Reading a minibinder's interface with Rad52

The target is the DNA repair protein Rad52 from Acidobacteriota, possibly just one domain of it.

Target sequence: MNLENTQVKEKLTAAIESSEDANNILDFPSKLRKLRKVIDPGLIKRRETRLDGIVRSVDYIEWHTVADILDETASSWTHSVKDVRQIGGIVTVIVAITIDGVTREGMGTGAAKSETGIKKAEHDALKRAAVKFGIARDLYRRDASETVIDVEIERQKDDALPNDPMARTLSDLVTGKQLRMIYALYRELGLEANDECDRHMGCRIDELSKKAASDLIGHLQNQKNDRPVDRPAPLRRAG

The starting design is a helical minibinder of 80 residues: SEEELEEIFEEMTQYIKNGLEDFMNSDDPNVESLFFFFLMKMRRVAREFFGNNEELYESMQILLASVAEEFLEHLRRRRR

Predicted complex (target, then binder):
């Protein structure tokens, strides 16, 4: 009896079987369609805000309503706080939501020296991460001029790359040829490929669409061309 | 252990290839979406085992992309 691979097979099977339930993984497109549906108007709240002396009506959705929607539609969902930073008088929070192995991040802000502001930042980050899965996307769609903080944060996070870089279908998915080229380019630039792609695109390299991968390749080639041509060899400077 | 990770890689490769064959033989009208989620599941499992080994992780990502391209060629031949 050959048992040498039995422990390896058991470990792999256990990892696969934790997600072997076809309902959670095979139903992800159905989950996305349900998450993208227009929110029941009864769940949408309205508040008035004063900005520059102008009273405006702003529609919003509560963070616990977002959590309820995720619980009902994508019960496998999890979340984690990825980062908390202070930038001047503003605290920023990054929250990641994971559904069936797909992770998307949102950034929220709040007042740095207020207990309420920190909680608002976390809840805002959760809502913005959920928007990337489609929840209440129509409420949070804004042009850049009306959401200064959100726009500034997105601009710092996303250079000139697509806002939705993930493949939606199998036929749109990054190719092996593109993957090899992206890894080679990051290696030439001395960058950690998966970390840098996640930071810039908000997704992993193997999740990219063909178009986003092509755009990324062009971006990285331009960065390589901008490096000094007359750079000394690193080993000679160690001396 | 490094030896154990390489054995897991080989077993996972075979699992992925067996899955490809199963999906190519399926008549389910949603087979493309189902295969897409199979790939996403495999990417999650790959991160669990190989996330700290760049060479194995890169190799698995390339394998999964190759398998996806093969499945798409299969679908094109069926003219759905």
């Amino acid at each position: 009896m050959n048992l040498e691979n039995t422990q390896v097979k058991e470990k792999l099977t256990a990892a696969i079987e934790s997600s072997e339930d076809a309902n959670n993984i095979l139903d992800f497109p159905s989950k996305l369609r349900k998450l993208r549906k227009v929110i029941d108007p009864g769940l949408i709240k309205r508040r008035e805000t004063r900005l520059d002396g102008i009273v405006r009506s702003v529609d919003y959705i509560e963070w616990h309503t977002v959590a309820d929607i995720l619980d009902e539609t994508a019960s496998s969902w999890t979340h984690s706080v990825k980062d908390v930073r202070q930038i001047g008088g503003i605290v920023t929070v990054i929250v990641a939501i994971t559904i069936d192995g797909v992770t998307r991040e949102g950034m929220g802000t709040g007042a740095a020296k207020s207990e309420t502001g920190i909680k608002k930042a976390e809840h805002d980050a959760l809502k913005r991460a959920a928007v990337k899965f489609g929840i209440a996307r129509d409420l949070y769609r804004r042009d850049a001029s009306e959401t200064v903080i959100d726009v500034e944060i997105e601009r710092q996070k996303d250079d000139a790359l697509p806002n939705d870089p993930m493949a939606r279908t199998l036929s749109d998915l990054v190719t092996g040829k593109q993957l090899r080229m992206i890894y080679a380019l990051y290696r030439e630039l001395g960058l950690e490929a998966n970390d840098e792609c996640d930071r810039h695109m908000g997704c992993r390299i193997d999740e990219l669409s063909k178009k986003a991968a092509s755009d990324l390749i062009g971006h990285l080639q331009n960065q390589k061309n901008d490096r000094p041509v007359d750079r000394p060899a690193p080993l000679r400077r160690a001396g | 252990s490094e030896e154990e990770l390489e054995e897991i890689f080989e077993e996972m490769t075979q699992y992925i290839k067996n899955g490809l064959e199963d999906f190519m033989n399926s008549d389910d009208p949603n087979v493309e979406s189902l295969f897409f989620f199979f790939l996403m599941k495999m990417r999650r499992v790959a991160r669990e085992f190989f996330g700290n080994n760049e060479e194995l992780y890169e190799s698995m990502q390339i394998l999964l992309a190759s398998v996806a391209e093969e499945f798409l060629e299969h679908l094109r031949r069926r003219r759905r």

Its site has two parts. The target's N-terminal region, including V8, K11 and I16, meets the binder's first and second helices. A stretch from about T169 to D206, mixing greasy and charged side chains, meets the second and third. All the structures and binding outcomes here come from computation, and none has been measured. Edited positions always belong to the binder.

1. Q: What follows from L to T at position 34, A to F at 68 and F to L at 71? L34 has no steady target contact, A68 grazes target L170 and L173, and F71 rests against target L170. A: The variant is computed to be unfavorable, and the starting design stays. It cannot be placed reliably, so its contacts are unknown. Adding a ring at 68 while removing one at 71 may spoil the fit around target L170.

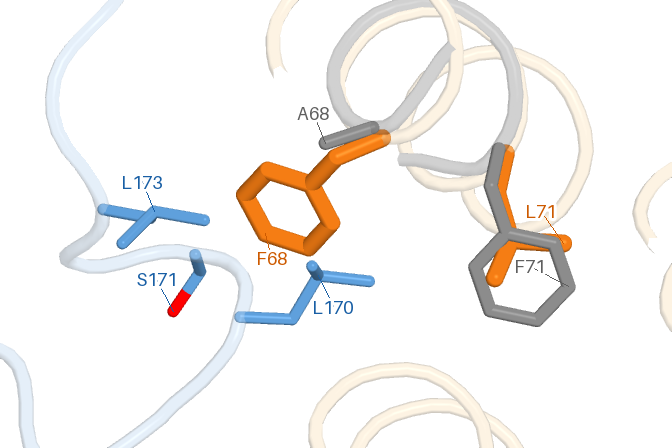
A to F at 68 and F to L at 71, overlaid on the earlier pose near target L170, S171 and L173, with old side chains gray, new ones orange and target residues blue. In every panel, a dashed line is a polar contact in that particular model; only those that persist from model to model count as bonds in the text.

2. Q: How does the design fare with E to L at position 7, F to L at 49 and S to E at 66? E7 lies against target V8, F49 covers target K11, L12 and A15, and S66 holds no lasting contact. A: This set is computed to be favorable, and all three edits carry forward. In a shifted pose, L7 still meets target V8, L49 keeps only target A15, and E66 forms a salt bridge with target R180. The new charge pair and a greasier partner for the valine are both plausible contributors.

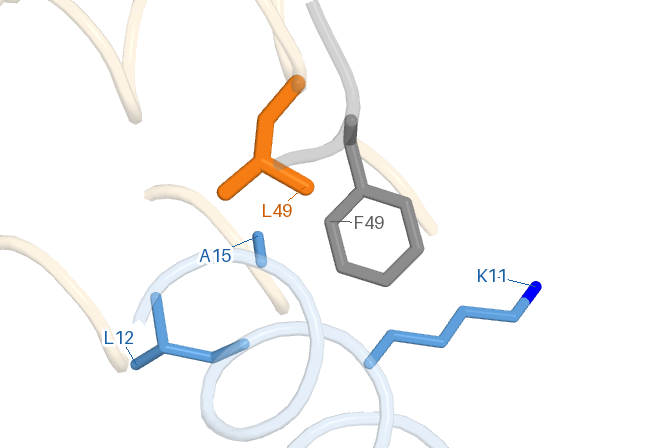
F to L at 49, with target K11, L12 and A15.

3. Q: What about L to I at position 7, E to L at 58 and A to G at 65? L7 touches target V8, E58 leans on target Y183 and pairs with target R187, and A65 skims target V174 to G176 and L179. A: Against the best design so far, the result is computed to be unfavorable, with no dependable pose, and is dropped. Leucine cannot form a salt bridge with arginine, and glycine tends to loosen a helix, so either could be responsible.

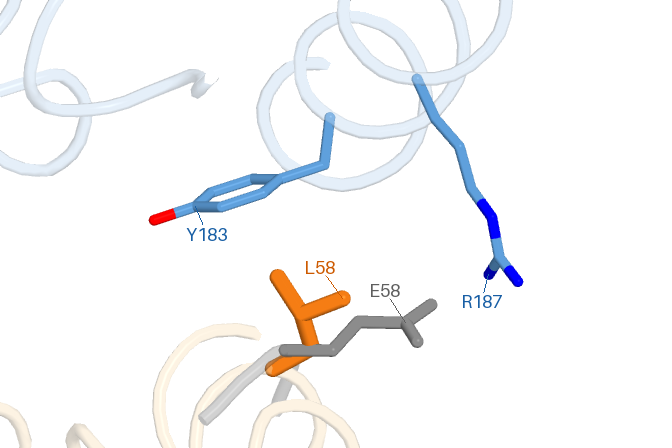
E to L at 58, with target Y183 and R187.

4. Q: What happens with S to G at position 1, L to H at 39 and K to Q at 41? S1 makes no steady contact, and L39 brushes target L170 and L173. K41 touches target I16 and A22 and hydrogen-bonds to the backbone of that isoleucine. A: The combination is computed to be favorable and becomes the best design so far. G1 stays free, H39 brushes target L173, and Q41 only skims target I16, S19 and E20. The pose shifts, bringing binder A68 against target L170, but the edited residues' own contacts do not explain the gain.

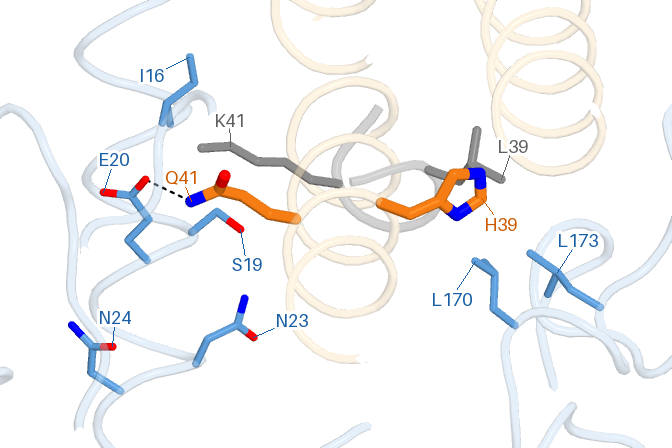
K to Q at 41 and L to H at 39, with target I16, S19, E20, L170 and L173.

5. Q: What is the effect of L to N at position 34, E to W at 66 and A to W at 68? L34 now meets target T92, E66 pairs with target R180, and A68 sits against target L170. A: These edits are computed to be strongly unfavorable and are discarded. No reliable placement emerges. Tryptophan at 66 gives up the charge pair, and at 68 it may be too large for a space that alanine already fills.

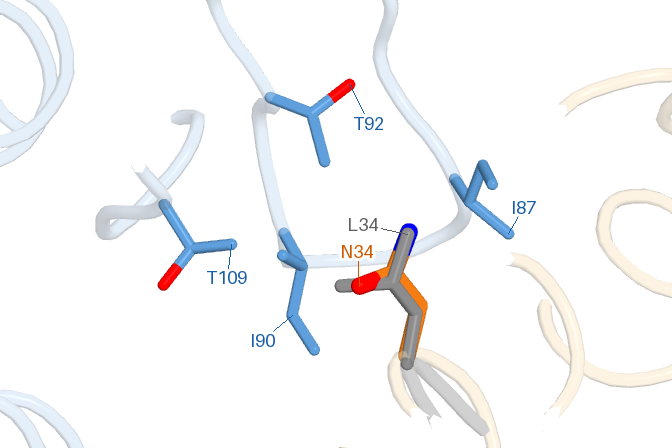
L to N at 34, overlaid on the earlier pose near target I87, I90 and T92.

6. Q: Where do I to N at position 8, E to K at 48 and E to D at 54 lead? I8 touches target V8 and K11, E48 touches target A15, and E54 lies near the like-charged target E192. A: The change is computed to be highly unfavorable, so the best design so far stands. The binder's position becomes uncertain. Asparagine would replace a greasy contact with a polar one and might disturb the binder's own packing, though the other edits could also matter.

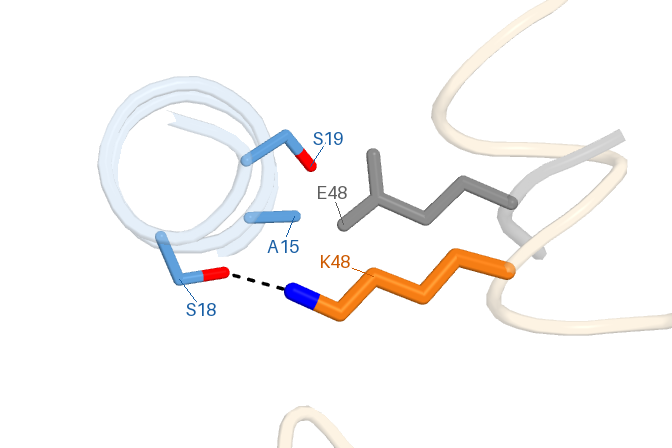
E to K at 48, with target A15, S18 and S19.

7. Q: How do S to Q at position 33, F to A at 36 and Y to L at 57 play out? S33 has no regular partner, F36 lies over target T169 and L170, and Y57 touches target N194 and hydrogen-bonds to target R204. A: By a wide margin, the variant is computed to be unfavorable, and it is set aside without a trustworthy pose. One candidate cause is that alanine cannot cover the surface that the ring at 36 shields.

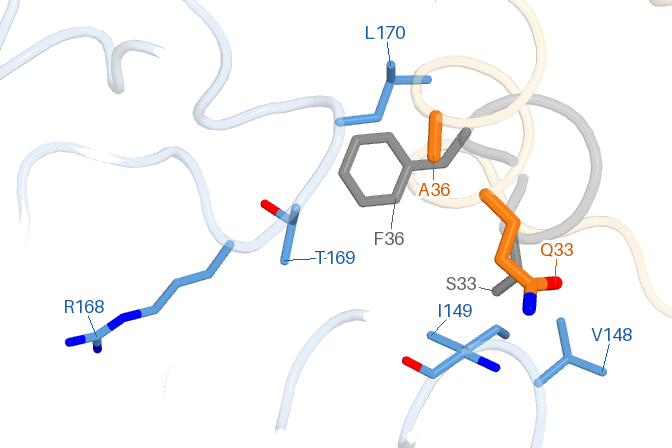
S to Q at 33 and F to A at 36, overlaid on the earlier pose near target R168, T169 and L170.

8. Q: What comes of D to K at position 22, L to Q at 34 and L to M at 75? D22 grazes target I87 and G88, L34 meets target T92, and L75 has no steady contact. A: The outcome is computed to be about neutral, and the edits are not kept. None of the new residues holds a contact. As the pose shifts, binder H39 reaches target L170 and binder F71 leaves it. The edited positions appear peripheral, and leucine at 34 seems dispensable.

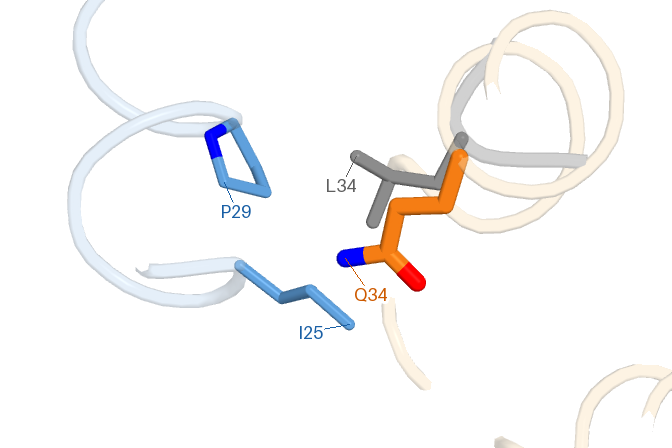
L to Q at 34, with the old binder overlaid on the new pose near target I25 and P29.

9. Q: What do F to E at position 36, M to Q at 40 and R to K at 43 do? F36 covers target T169 and L170, M40 has no lasting partner, and R43 lies against target D206 in a salt bridge. A: They are computed to be sharply unfavorable and go no further. The complex has no well-defined arrangement. A carboxylate is a poor neighbor for leucine, and lysine, although still positive, may not reproduce arginine's hold on the aspartate.

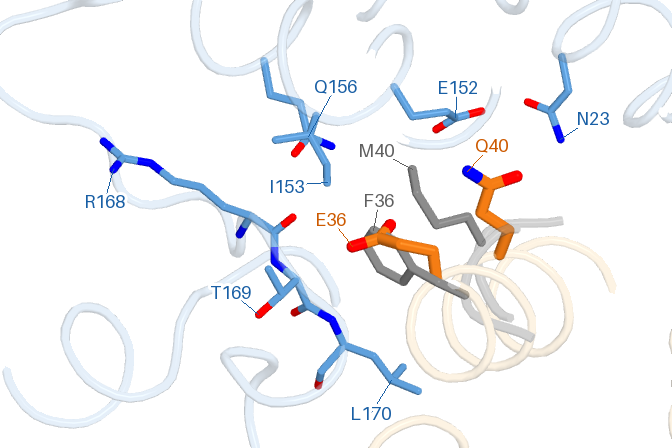
F to E at 36 and M to Q at 40, overlaid on the earlier pose near target R168, T169 and L170.

10. Q: What results from F to V at position 36, E to K at 54 and E to Y at 58? F36 spans target T169 and L170, E54 sits near target E192, and E58 contacts target Y183 and R187. A: This variant is computed to be unfavorable and is not adopted. In a shifted pose, K54 gains a salt bridge with target E192, and Y58 touches target Y183 and A193. However, the pairing with target R187 is gone, V36 reaches only target L170, and binder F71 loses that leucine. These losses probably outweigh the new charge pair.

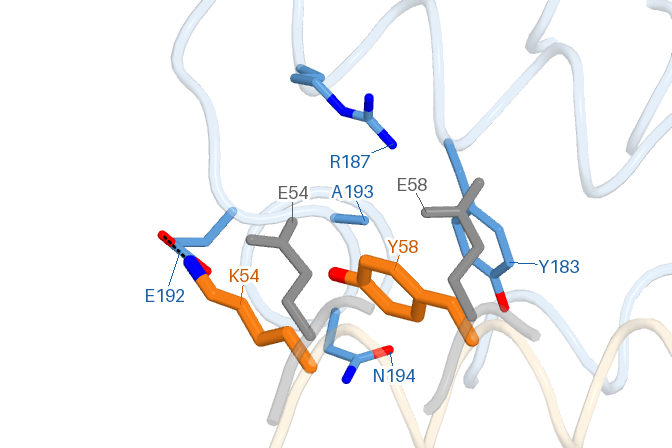
E to Y at 58 and E to K at 54, with target Y183, R187, E192 and A193.

11. Q: How does the design respond to S to E at position 33, Y to L at 57 and Q to F at 61? S33 holds no contact, Y57 meets target N194 and hydrogen-bonds to target R204, and Q61 touches target D206. A: The set is computed to be strongly favorable, and all three edits join the best design so far. E33 meets target P29, L57 just brushes target N194, and F61 lies against target I205 as well as D206. The pose shifts, and binder R47 gains a salt bridge with target D206. A ring burying the isoleucine is a likely contributor, though no edit is tested alone. Leucine at 57 also appears in variant 7, which suggests that the trouble there lies with its companions.

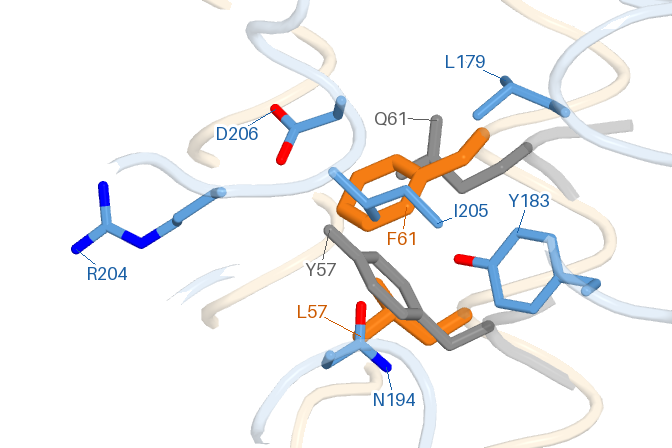
Q to F at 61 and Y to L at 57, with target N194, R204, I205 and D206.

12. Q: What follows from F to Y at position 35, E to D at 58 and F to M at 61? F35 touches target L170, E58 contacts target Y183 and R187, and F61 covers target I205 and D206. A: Although chemically conservative, the edits are computed to be markedly unfavorable and are dropped. Y35 keeps its contact. D58 retains target Y183 but loses the salt bridge, and M61 retains target D206 but loses I205. Aspartate is probably too short, and methionine may lack the ring's breadth.

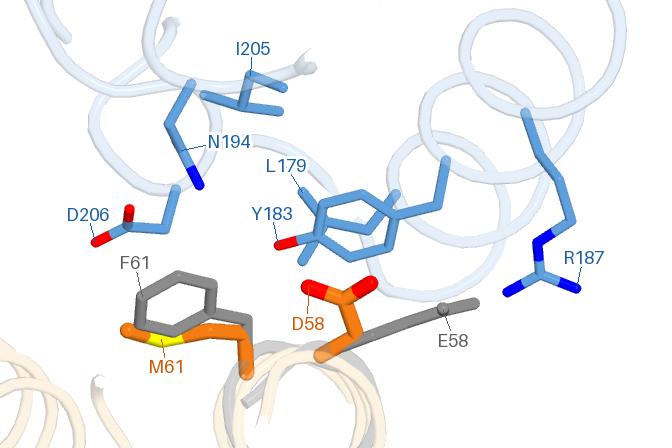
F to M at 61 and E to D at 58, with target Y183, R187, I205 and D206.

13. Q: What about N to E at position 30, E to S at 33 and F to A at 37? N30 grazes target R33, E33 touches target P29, and F37 nestles against target I25, F28 and P29. A: The result is computed to be heavily unfavorable, leaving the best design so far unchanged. E30 forms a salt bridge with target R33, but S33 loses contact and A37 meets only target L26. Elsewhere, binder F36 loses target R168 and binder F61 loses target I205. An exposed charge pair apparently cannot make up for the lost packing.

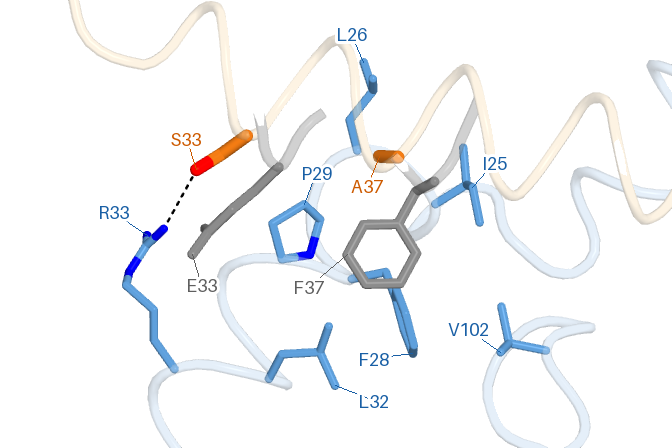
F to A at 37 and E to S at 33, with target I25, L26, F28 and P29.

14. Q: What happens with E to Q at position 33, F to A at 36 and E to P at 54? E33 meets target P29, F36 covers target R168, T169 and L170, and E54 touches target E192. A: This combination is computed to be very unfavorable and is abandoned. No convincing pose is found. The ring at 36 is again missing, and proline may also distort the binder's third helix.

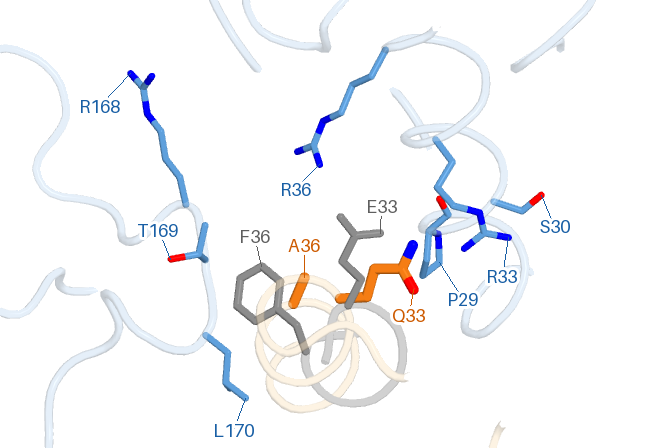
F to A at 36 and E to Q at 33, overlaid on the earlier pose near target P29, R168, T169 and L170.

15. Q: How do E to D at position 4 and M to A at 40 fare? E4 rests against target K11 in a salt bridge, while M40 has no steady contact. A: The pair is computed to be favorable, and both edits carry forward. The pose shifts, and neither new residue holds a target contact. The contacts leave the gain unexplained, but the salt bridge with target K11 seems unnecessary.

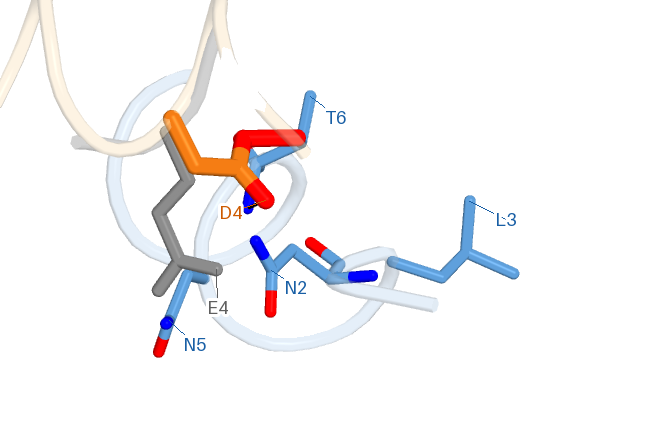
E to D at 4, with the old binder overlaid on the new pose near target N2, L3, N5 and T6.

16. Q: What comes of F to E at position 36 and F to V at 37? F36 covers target R168, T169 and L170, while F37 has no steady contact in the current pose. A: The variant is computed to be strongly unfavorable and is not kept. Its placement is unresolved. Losing the ring at 36 is the likelier cause, though F37 could also support the binder's fold.

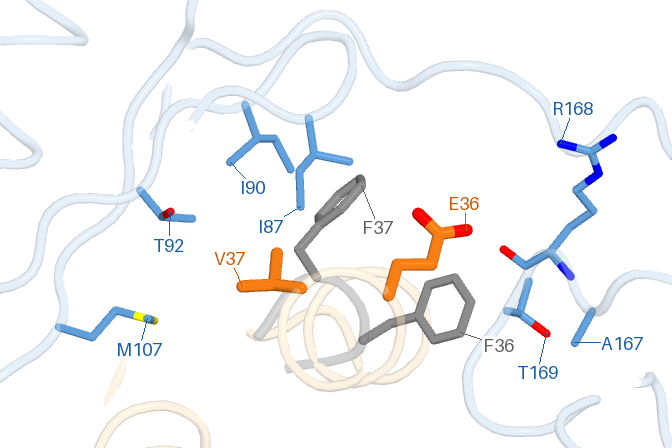
F to V at 37 and F to E at 36, overlaid on the earlier pose near target M107, R168 and T169.

The overall best design is variant 15, which also carries the edits of variants 2, 4 and 11. It is predicted to bind far better than the starting design, with a confidently modelled interface.

Final sequence: GEEDLELIFEEMTQYIKNGLEDFMNSDDPNVEELFFFFHAQMRRVARELFGNNEELLESMFILLAEVAEEFLEHLRRRRR

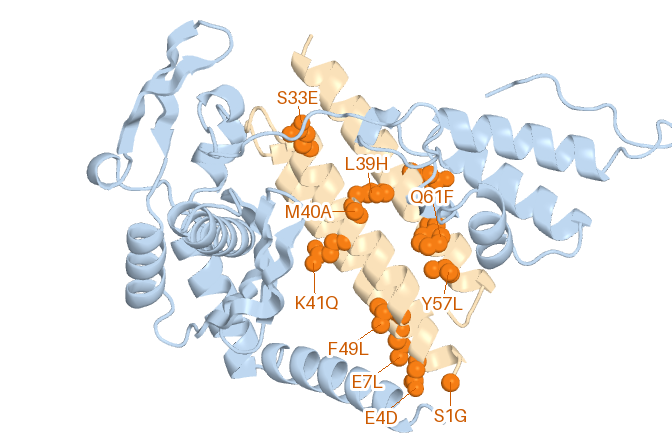
The final complex, with the target pale blue, the binder pale orange and side chains that differ from the start as orange spheres.

What does this target want from a binder? The predictions favor a largely hydrophobic collar around target L170, formed by binder F35, F36, A68, F71 and L72, with E32 and H39 alongside. Phenylalanine at 36 has the most support, since every variant replacing it with alanine, valine or glutamate is computed to be unfavorable, although always alongside other edits. A small residue seems to suit 68. The predictions also favor phenylalanine at 61 against target I205, while binder I62 meets target L179 and R180.

Around this packing, the models favor long, complementary charged side chains: binder E58 for target R187, E66 for target R180, and R43 and R47 for target D206, with R47 also reaching target E207. Most early contacts with the target's N-terminal region are absent from the final model, though binder E11 pairs with target K9.

The predictions argue against shrinking or charging position 36, bulky rings at 68, shortening or neutralizing 58, and probably glycine or proline in the third helix. They also give no support to buying a new salt bridge at the cost of established hydrophobic packing.